Substitutions in a minibinder against a carrier domain-containing protein

The target is a carrier domain-containing protein from Alteromonadaceae.

Target sequence: MEYNQQLKNVLSEILNIDTSNFMHSTKLLGELSELDSMSIVLLLIEIEKRFSLEIDIADLEAKHFETFGNLASFIKNPLTV

Starting binder sequence: SEKELELIRERIKRAVKAAAKIMPNEPGPPPEEHVEVLSKYYPDVPKEDIRRFFYEGLEEFLENNPKEVAKSPRLQELEKELEKYKKEKGLLN

The two are predicted to dock like this:
Amino acid sequence: MEYNQQLKNVLSEILNIDTSNFMHSTKLLGELSELDSMSIVLLLIEIEKRFSLEIDIADLEAKHFETFGNLASFIKNPLTV
Amino acid sequence: SEKELELIRERIKRAVKAAAKIMPNEPGPPPEEHVEVLSKYYPDVPKEDIRRFFYEGLEEFLENNPKEVAKSPRLQELEKELEKYKKEKGLLN
């Protein structure tokens, strides 16, 4: 399964939304009302589990959640090494 | 198991710190509502352990980010909730 499809699945499951039409330019933080402080906690937990990674808080910024493409690129960084 | 609980502890702490970094000014539910949701996500973990892990993550963020706390009424509100929790549990020096 491609990383982008896996991330769409995680977003759909945690936020209870349809992500089938998500593109790199799809806006998330500030546009998607389902993405709030509580759902961010659950989303980050599930991302760490699903992608078998440990998010480095020092590298994490709000811009990584601005679009689907930014989030996908951030997640791929540890997995492409 | 104790190893599994420690993994859950660290995962919750990281997620709490990350959320606070990403959305420091967004109004949000009180800490107890986060604890309730996390307890449903981890049904085999005692709720008091979930609450402890949440506040451990919050405390680490607040201690390491004093400039962000100074700018954010939301984080200052959470700081008061943390102090209340610690007082209730006898953790204040």
């Amino acid at each position: 399964m491609e990383y982008n499809q896996q991330l769409k699945n995680v977003l759909s499951e945690i936020l209870n939304i349809d992500t089938s039409n998500f593109m790199h330019s799809t806006k998330l933080l500030g546009e998607l009302s389902e993405l709030d402080s509580m759902s961010i906690v659950l989303l980050l937990i599930e991302i760490e589990k699903r992608f078998s990674l440990e998010i480095d808080i020092a590298d994490l910024e709000a811009k990584h959640f601005e679009t689907f493409g930014n989030l996908a690129s951030f997640i791929k960084n540890p997995l492409t090494v | 198991s104790e190893k599994e609980l420690e993994l859950i502890r660290e995962r919750i702490k990281r997620a709490v710190k990350a959320a606070a970094k990403i959305m420091p000014n967004e109004p949000g539910p009180p800490p107890e509502e986060h604890v309730e949701v996390l307890s449903k996500y981890y049904p085999d973990v005692p709720k008091e352990d979930i609450r402890r892990f949440f506040y451990e993550g919050l405390e680490e963020f607040l201690e390491n980010n004093p400039k962000e706390v100074a700018k954010s009424p939301r984080l200052q509100e959470l700081e008061k909730e943390l102090e209340k929790y610690k007082k209730e549990k006898g953790l204040l020096n």

Every structure and binding change described here is a computed prediction, with nothing measured in the lab.

1. The binder's Arg11 and Ala15, in helix 1, both touch target Ile45, and Arg11 forms a salt bridge with target Glu48. In helix 2, Val37 and Tyr41 meet target Leu42. Can we put methionine in place of Arg11, lysine in place of Ala15, isoleucine in place of Val37 and arginine in place of Tyr41 without losing binding? Prediction: No, binding likely drops sharply. No reliable binding arrangement emerges. New charges facing a hydrophobic surface may be responsible, but no substitution is isolated.

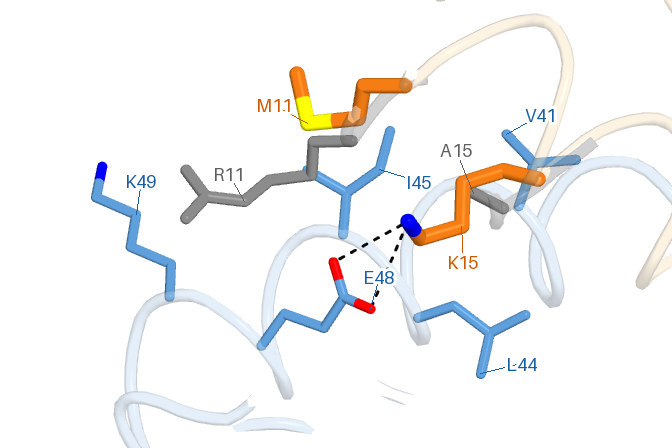
Lysine in place of Ala15 and methionine in place of Arg11 near target Val41, Ile45 and Glu48, with old side chains gray, new ones orange and target residues blue. Only one of the repeated predictions is pictured each time, with dashes for its possible hydrogen bonds; some don't hold up in repeat predictions, and the text doesn't count them.

2. The binder's His34, in helix 2, rests against target Met38. Will lysine in place of His34 make binding worse? Prediction: No, better. Lysine keeps that contact and adds a hydrogen bond to target Ser37. Its long, flexible chain probably suits a spot where a hydrophobic residue adjoins a polar one. This becomes the best design so far.

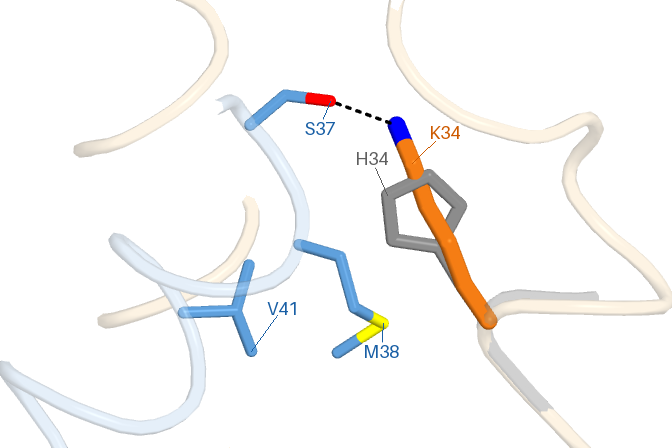
Lysine in place of His34, with target Ser37, Met38 and Val41.

3. The binder's Ala15 touches target Val41 and Ile45, Ile22 meets target Leu60, Ala62 and Phe65, and Pro29 and Leu38 contact target Met38. What is the likely effect of valine in place of both Ala15 and Ile22, alanine in place of Pro29 and proline in place of Leu38? Prediction: Likely a large loss in binding. Both valines find hydrophobic partners, but binder positions 29 and 38 let go of target Met38. Proline, lacking a backbone NH, may also distort helix 2.

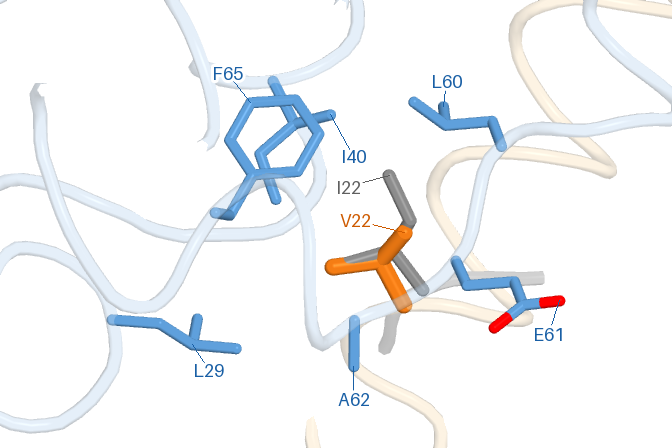
Valine in place of Ile22, with target Ile40, Leu60, Ala62 and Phe65.

4. The binder's Arg11 and Arg14 pair with target Glu48, its loop residue Glu26 hydrogen-bonds to target Ser37, and Leu38 touches target Met38 and Val41. What should we expect from tyrosine in place of Arg11, glutamate in place of Arg14, leucine in place of Glu26 and histidine in place of Leu38? Prediction: Probably much weaker binding. The binder shifts, and although Leu26 makes broad contact, the arginines' salt bridges vanish. Acidic target residues may repel the new Glu14.

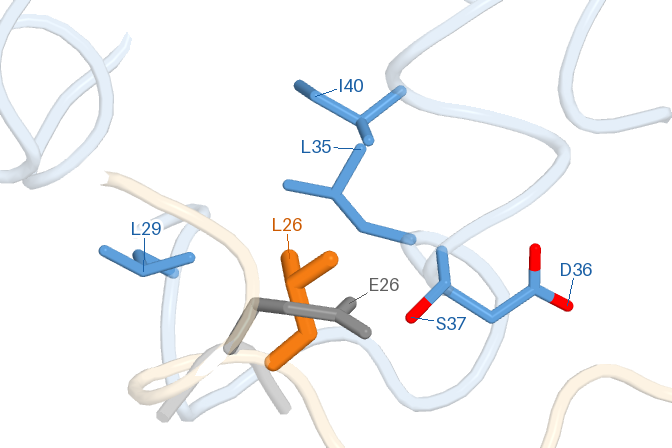
Leucine in place of Glu26 near target Leu29, Leu35 and Ser37, with the old binder laid onto the new pose.

5. Consider that hydrogen bond from binder Glu26 to target Ser37 alone. Can we put aspartate in place of Glu26 without losing binding? Prediction: Yes, binding should hold steady. The shorter acid still bonds to target Ser37 and also touches target Asp36, so length seems unimportant. The substitution is not kept at this step.

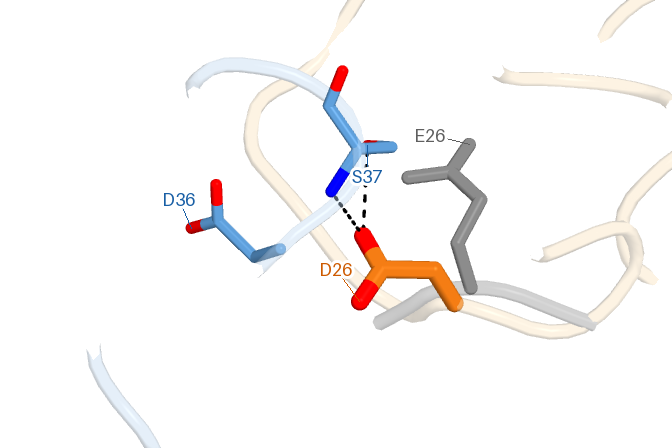
Aspartate in place of Glu26, with target Asp36 and Ser37.

6. Will serine in place of Glu26, the binder's link to target Ser37, make binding worse? Prediction: No, it stays about equal. Serine hydrogen-bonds to the backbone of target Ser37, suggesting that the negative charge is unnecessary. The best design so far stands.

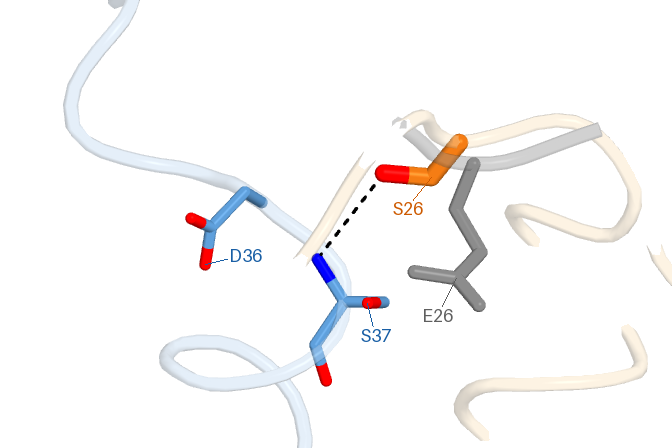
Serine in place of Glu26, with target Asp36 and Ser37.

7. The binder's Glu2 and Glu10, in helix 1, and Glu63, in helix 3, have no lasting target contact, while Glu26 bonds to target Ser37. What is the likely effect of leucine in place of Glu2, glycine in place of Glu10, aspartate in place of Glu26 and lysine in place of Glu63? Prediction: Likely a gain in binding. Binder Asp26 and Pro27 make backbone hydrogen bonds to target Ser37, and Ile22 reaches target Leu29, though Arg11 loses target Glu48. The other new residues stay off the target. Shedding negative charge may help against an acidic partner, but aspartate alone was neutral and the rest are not isolated. All four carry forward into the best design so far.

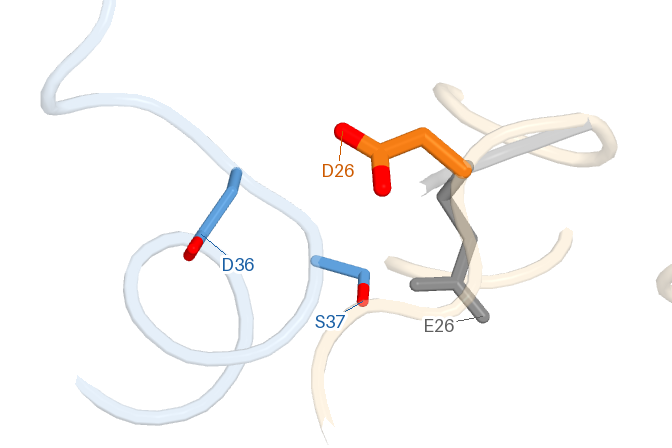
Aspartate in place of Glu26, with target Asp36 and Ser37.

8. The binder's Ile50 sits in helix 3, off the interface. What should we expect from valine in place of Ile50? Prediction: Probably unchanged binding. Valine also stays clear of the target. Binder residues 26 to 28 lose their backbone bonds to target Ser37 while Asp26 bonds to it another way, so that exact arrangement seems optional. Ile50 stays.

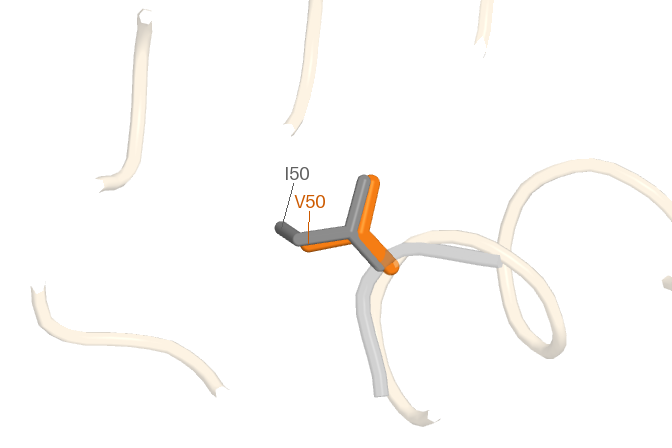
Valine in place of Ile50, with no target residue close enough to draw.

9. The binder's Arg11 now contacts only target Lys49. Can we put serine in place of Arg11 without losing binding? Prediction: Yes, binding should hold steady. Serine merely grazes target Ile45 and Glu48, which suggests that the long arginine contributes little here. The substitution is not adopted.

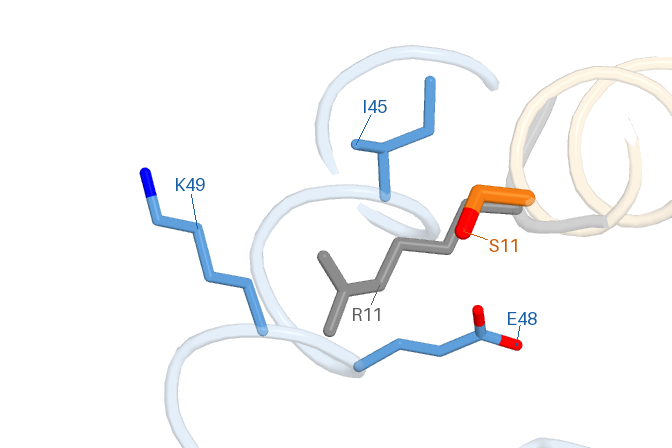
Serine in place of Arg11, with target Ile45, Glu48 and Lys49.

10. The binder's loop residue Pro29 lies against target Met38. Will tyrosine in place of Pro29 make binding worse? Prediction: No, it stays about equal. Tyrosine keeps the contact, so there appears to be room for a larger ring but no reward for it. Pro29 stays.

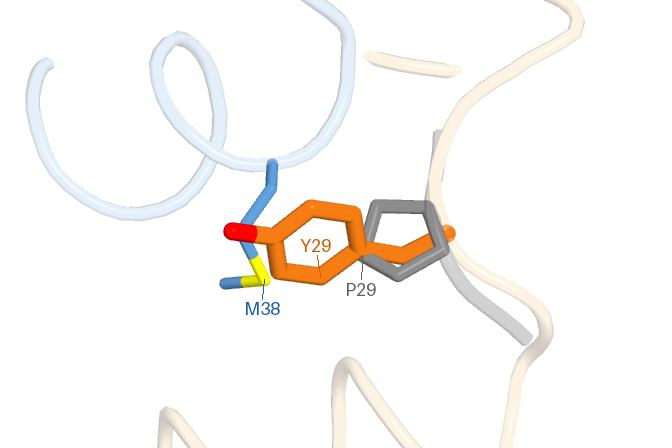
Tyrosine in place of Pro29, with target Met38.

11. What is the likely effect of alanine in place of Pro29, the same binder residue beside target Met38? Prediction: Likely no real change in binding. Alanine makes no lasting contact, so this position seems peripheral, perhaps because binder helix 2 also covers target Met38. The best design so far stands.

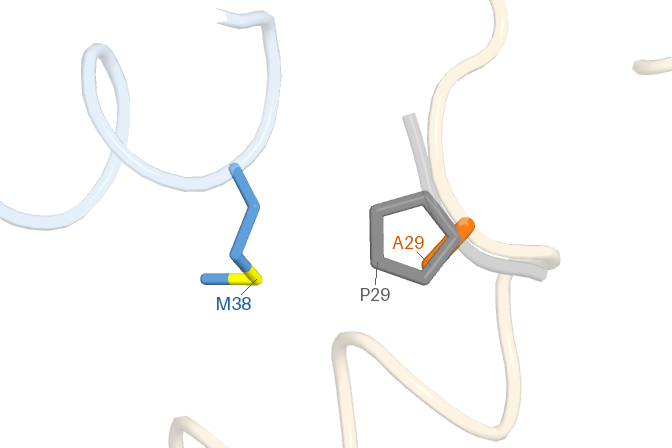
Alanine in place of Pro29, with target Met38.

12. The binder's Ala15 faces target Val41 and Ile45, Ala19 faces target Ser37 and Ile40, Asp26 bonds to target Ser37, and Tyr41 to target Glu46. What should we expect from phenylalanine in place of both alanines, lysine in place of Asp26 and histidine in place of Tyr41? Prediction: Probably much weaker binding. Both phenylalanines touch the target, but the loop's backbone bonds and the bond to target Glu46 disappear. Bulky rings may wedge apart helices that alanine lets sit close.

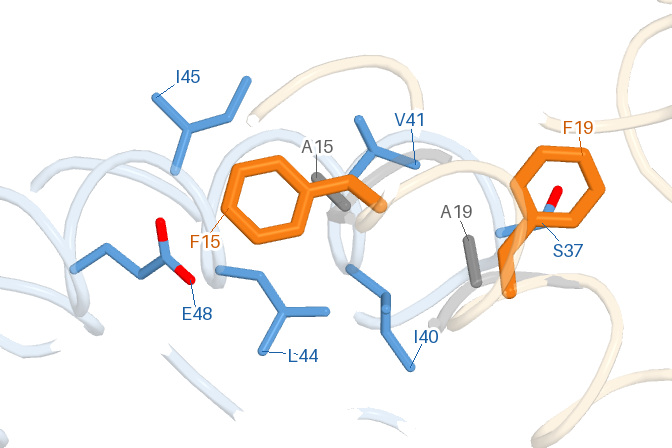
Phenylalanine in place of Ala15 and Ala19, with target Ser37, Val41, Leu44 and Ile45.

13. The binder's Ile22 and Met23 share target Leu29, Pro27 bonds through its backbone to target Ser37, and Tyr41 covers target Leu42 and Ile45. Can we put phenylalanine in place of Ile22, tyrosine in place of Met23, threonine in place of Pro27 and lysine in place of Tyr41 without losing binding? Prediction: No, binding likely drops. The new rings find contacts, but binder Ala19 comes away from the target. Lys41 forms a salt bridge with target Glu46, which may not repay the hydrophobic contact it gives up.

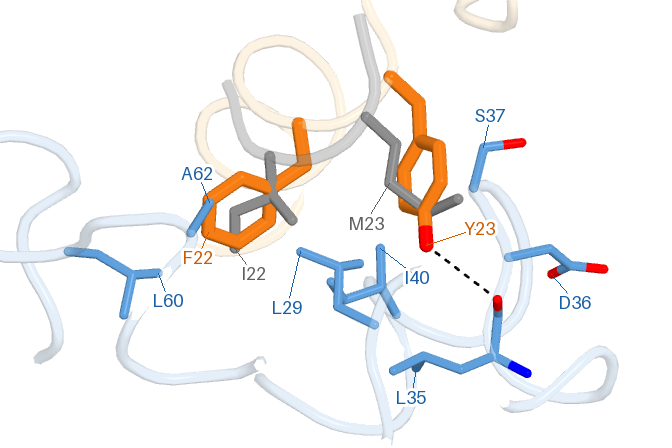
Phenylalanine in place of Ile22 and tyrosine in place of Met23, with target Leu29, Leu35, Ile40 and Leu60.

14. The binder's Ile12 and Val16, in helix 1, just brush target Ile45 and Val41 respectively, Pro29 meets target Met38, and Tyr41 spans target Leu42, Ile45 and Glu46. Will phenylalanine in place of Ile12, tyrosine in place of Val16, valine in place of Pro29 and proline in place of Tyr41 make binding worse? Prediction: Yes, far worse. The new rings gain contact, but Pro41 only skims target Leu42, and binder Arg14 loses target Glu54. Crowding and a disturbed helix 2 are both plausible causes.

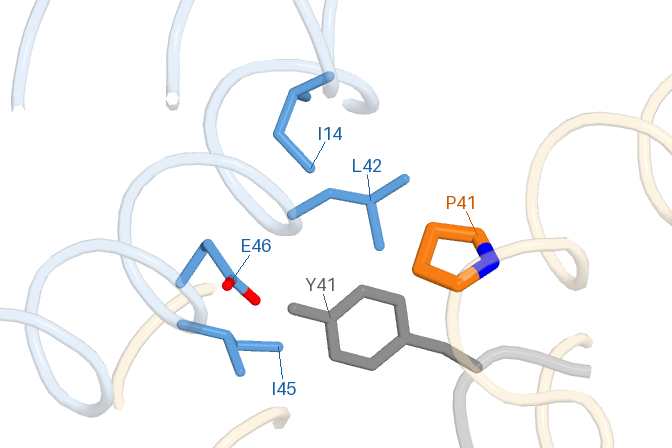
Proline in place of Tyr41, with target Leu42, Ile45 and Glu46.

15. The binder's Ile12 has only a glancing contact with target Ile45. What is the likely effect of serine in place of Ile12? Prediction: Likely a large loss in binding. The binder no longer settles convincingly on the target. So light a contact does not explain this; isoleucine may instead support the binder's own hydrophobic core, which a small polar residue cannot do.

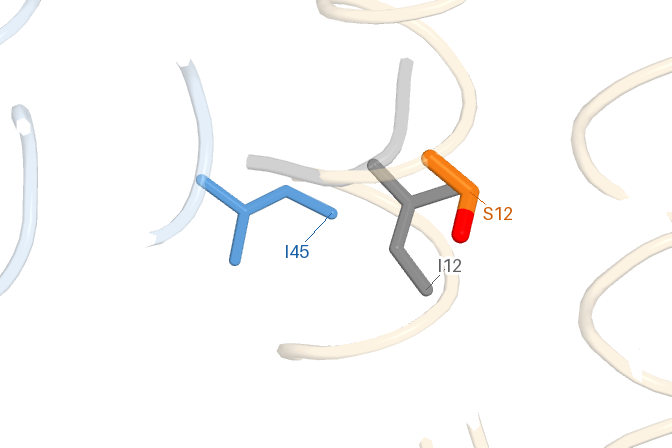
Serine in place of Ile12, with target Ile45.

16. The binder's Arg14 forms salt bridges with target Glu48 and Glu54, and Pro27 bonds to target Ser37, while Phe61 and Ala70 lie off the interface. What should we expect from leucine in place of Arg14, isoleucine in place of Pro27, tyrosine in place of Phe61 and serine in place of Ala70? Prediction: Probably diminished binding. Leucine touches target Ile57 and Ala58 but cannot pair with acids, and binder Lys21 loses its bond to the backbone of target Ile57. These polar losses may explain the decline.

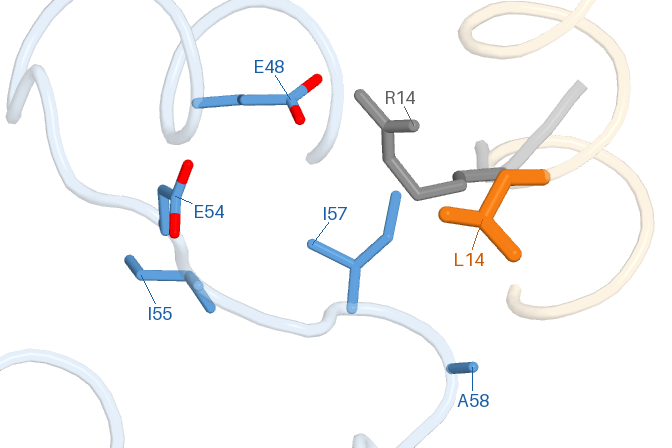
Leucine in place of Arg14, with target Glu48, Glu54, Ile57 and Ala58.

17. The binder's Ala19 touches target Ser37 and Ile40, Met23 touches target Leu29 and Asp36, Gly28 bonds to target Ser37, and Leu38 meets target Met38 and Val41. Can we put proline in place of Ala19, arginine in place of Met23, glutamine in place of Gly28 and phenylalanine in place of Leu38 without losing binding? Prediction: No, binding likely drops sharply. Arg23 bonds to the backbone of target Leu35, but binder Pro27 and Lys34 lose their bonds to target Ser37. Proline may bend helix 1, and the loop may need glycine's flexibility.

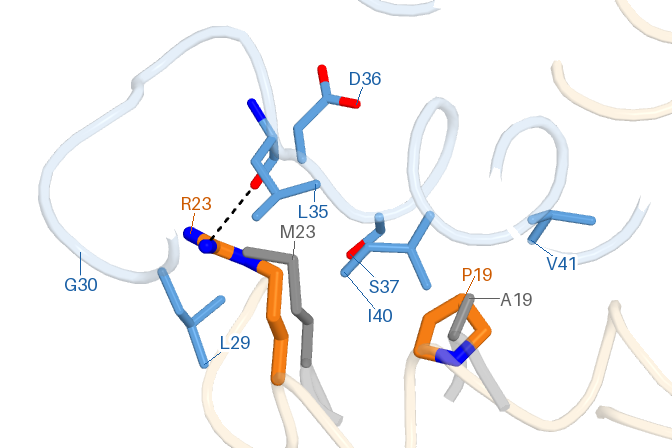
Arginine in place of Met23 and proline in place of Ala19, with target Leu35, Asp36, Ser37 and Val41.

18. The binder's Val16 grazes target Val41, Ala19 meets target Ser37 and Ile40, Val37 meets target Met38 and Leu42, and Tyr42 touches target Ile45. Will glutamate in place of Val16, histidine in place of Ala19, methionine in place of Val37 and isoleucine in place of Tyr42 make binding worse? Prediction: Yes, far worse. Binder position 37 loses target Leu42, and position 42 leaves the interface. Glutamate and histidine also bring polar groups beside target Val41, probably a poor match.

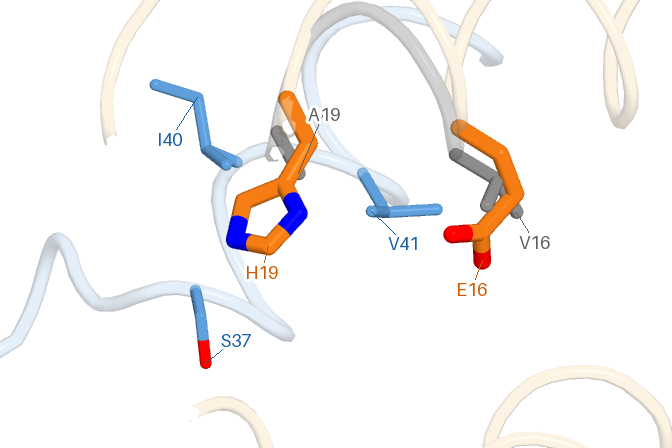
Histidine in place of Ala19 and glutamate in place of Val16, with target Ser37, Ile40 and Val41.

19. The binder's Ala19 sits against target Ser37 and Ile40, Lys21 bonds to the backbone of target Ile57, Ala58 and Leu60, Ile22 reaches target Leu29 and Phe65, and Tyr41 bonds to target Glu46. What is the likely effect of arginine in place of Ala19, asparagine in place of Lys21, alanine in place of Ile22 and tryptophan in place of Tyr41? Prediction: Likely a large loss in binding. Tryptophan keeps its bond and arginine gains one to target Ser37. However, asparagine reaches only target Ile57, and alanine loses target Leu29 and Phe65, so shortened side chains may be costly here.

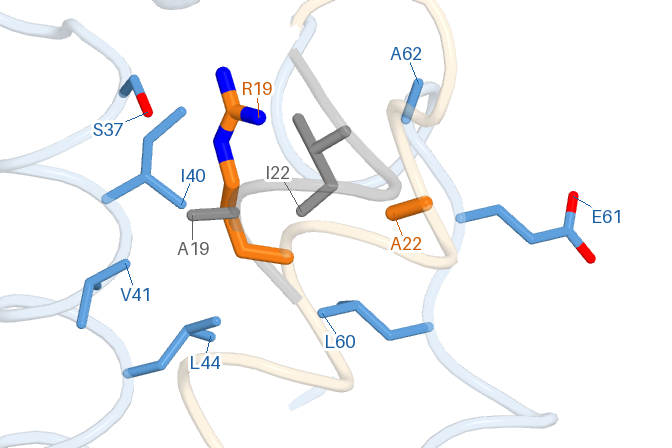
Alanine in place of Ile22 and arginine in place of Ala19, with target Ser37, Ile40, Leu60 and Ala62.

The best design overall comes from step 7. It carries Leu2, Gly10, Asp26, Lys34 and Lys63, has a confidently modelled interface, and is predicted to bind better than the starting binder.

Final binder sequence: SLKELELIRGRIKRAVKAAAKIMPNDPGPPPEEKVEVLSKYYPDVPKEDIRRFFYEGLEEFLKNNPKEVAKSPRLQELEKELEKYKKEKGLLN

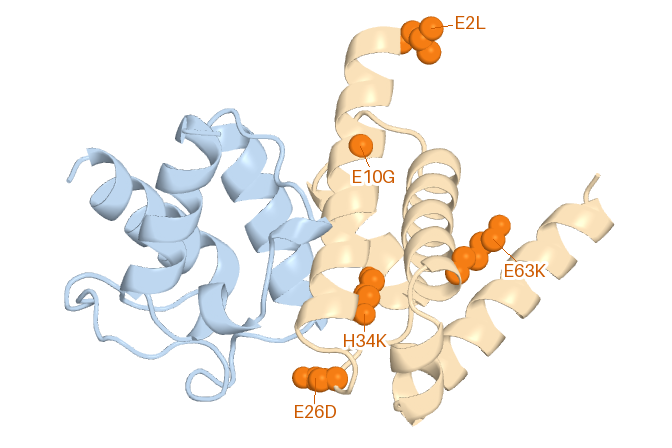
The whole final complex, with the target pale blue, the binder pale orange and side chains that differ from the start as orange spheres.

What does this target want? The predictions favor close hydrophobic contact along its helix from Met38 to Ile45, supplied by small binder residues at 15 and 19 and by Val37, Leu38, Tyr41 and Tyr42. Binder Ile22 covers a neighboring patch around target Leu29, Leu60 and Phe65, with Met23 alongside. Around these, they favor long basic side chains: binder Arg14 for target Glu48 and Glu54, Lys21 for exposed backbone, and Lys34 for target Ser37. Binder positions 11, 26 and 29 tolerate the single substitutions tried.

The predictions disfavor serine at binder position 12. They also argue against bulk or charge at 15 and 19, prolines in the contacting helices, and giving up Arg14 or Tyr41, though those warnings come from combined substitutions. Of the favored side chains, only Lys34 shows a predicted gain on its own.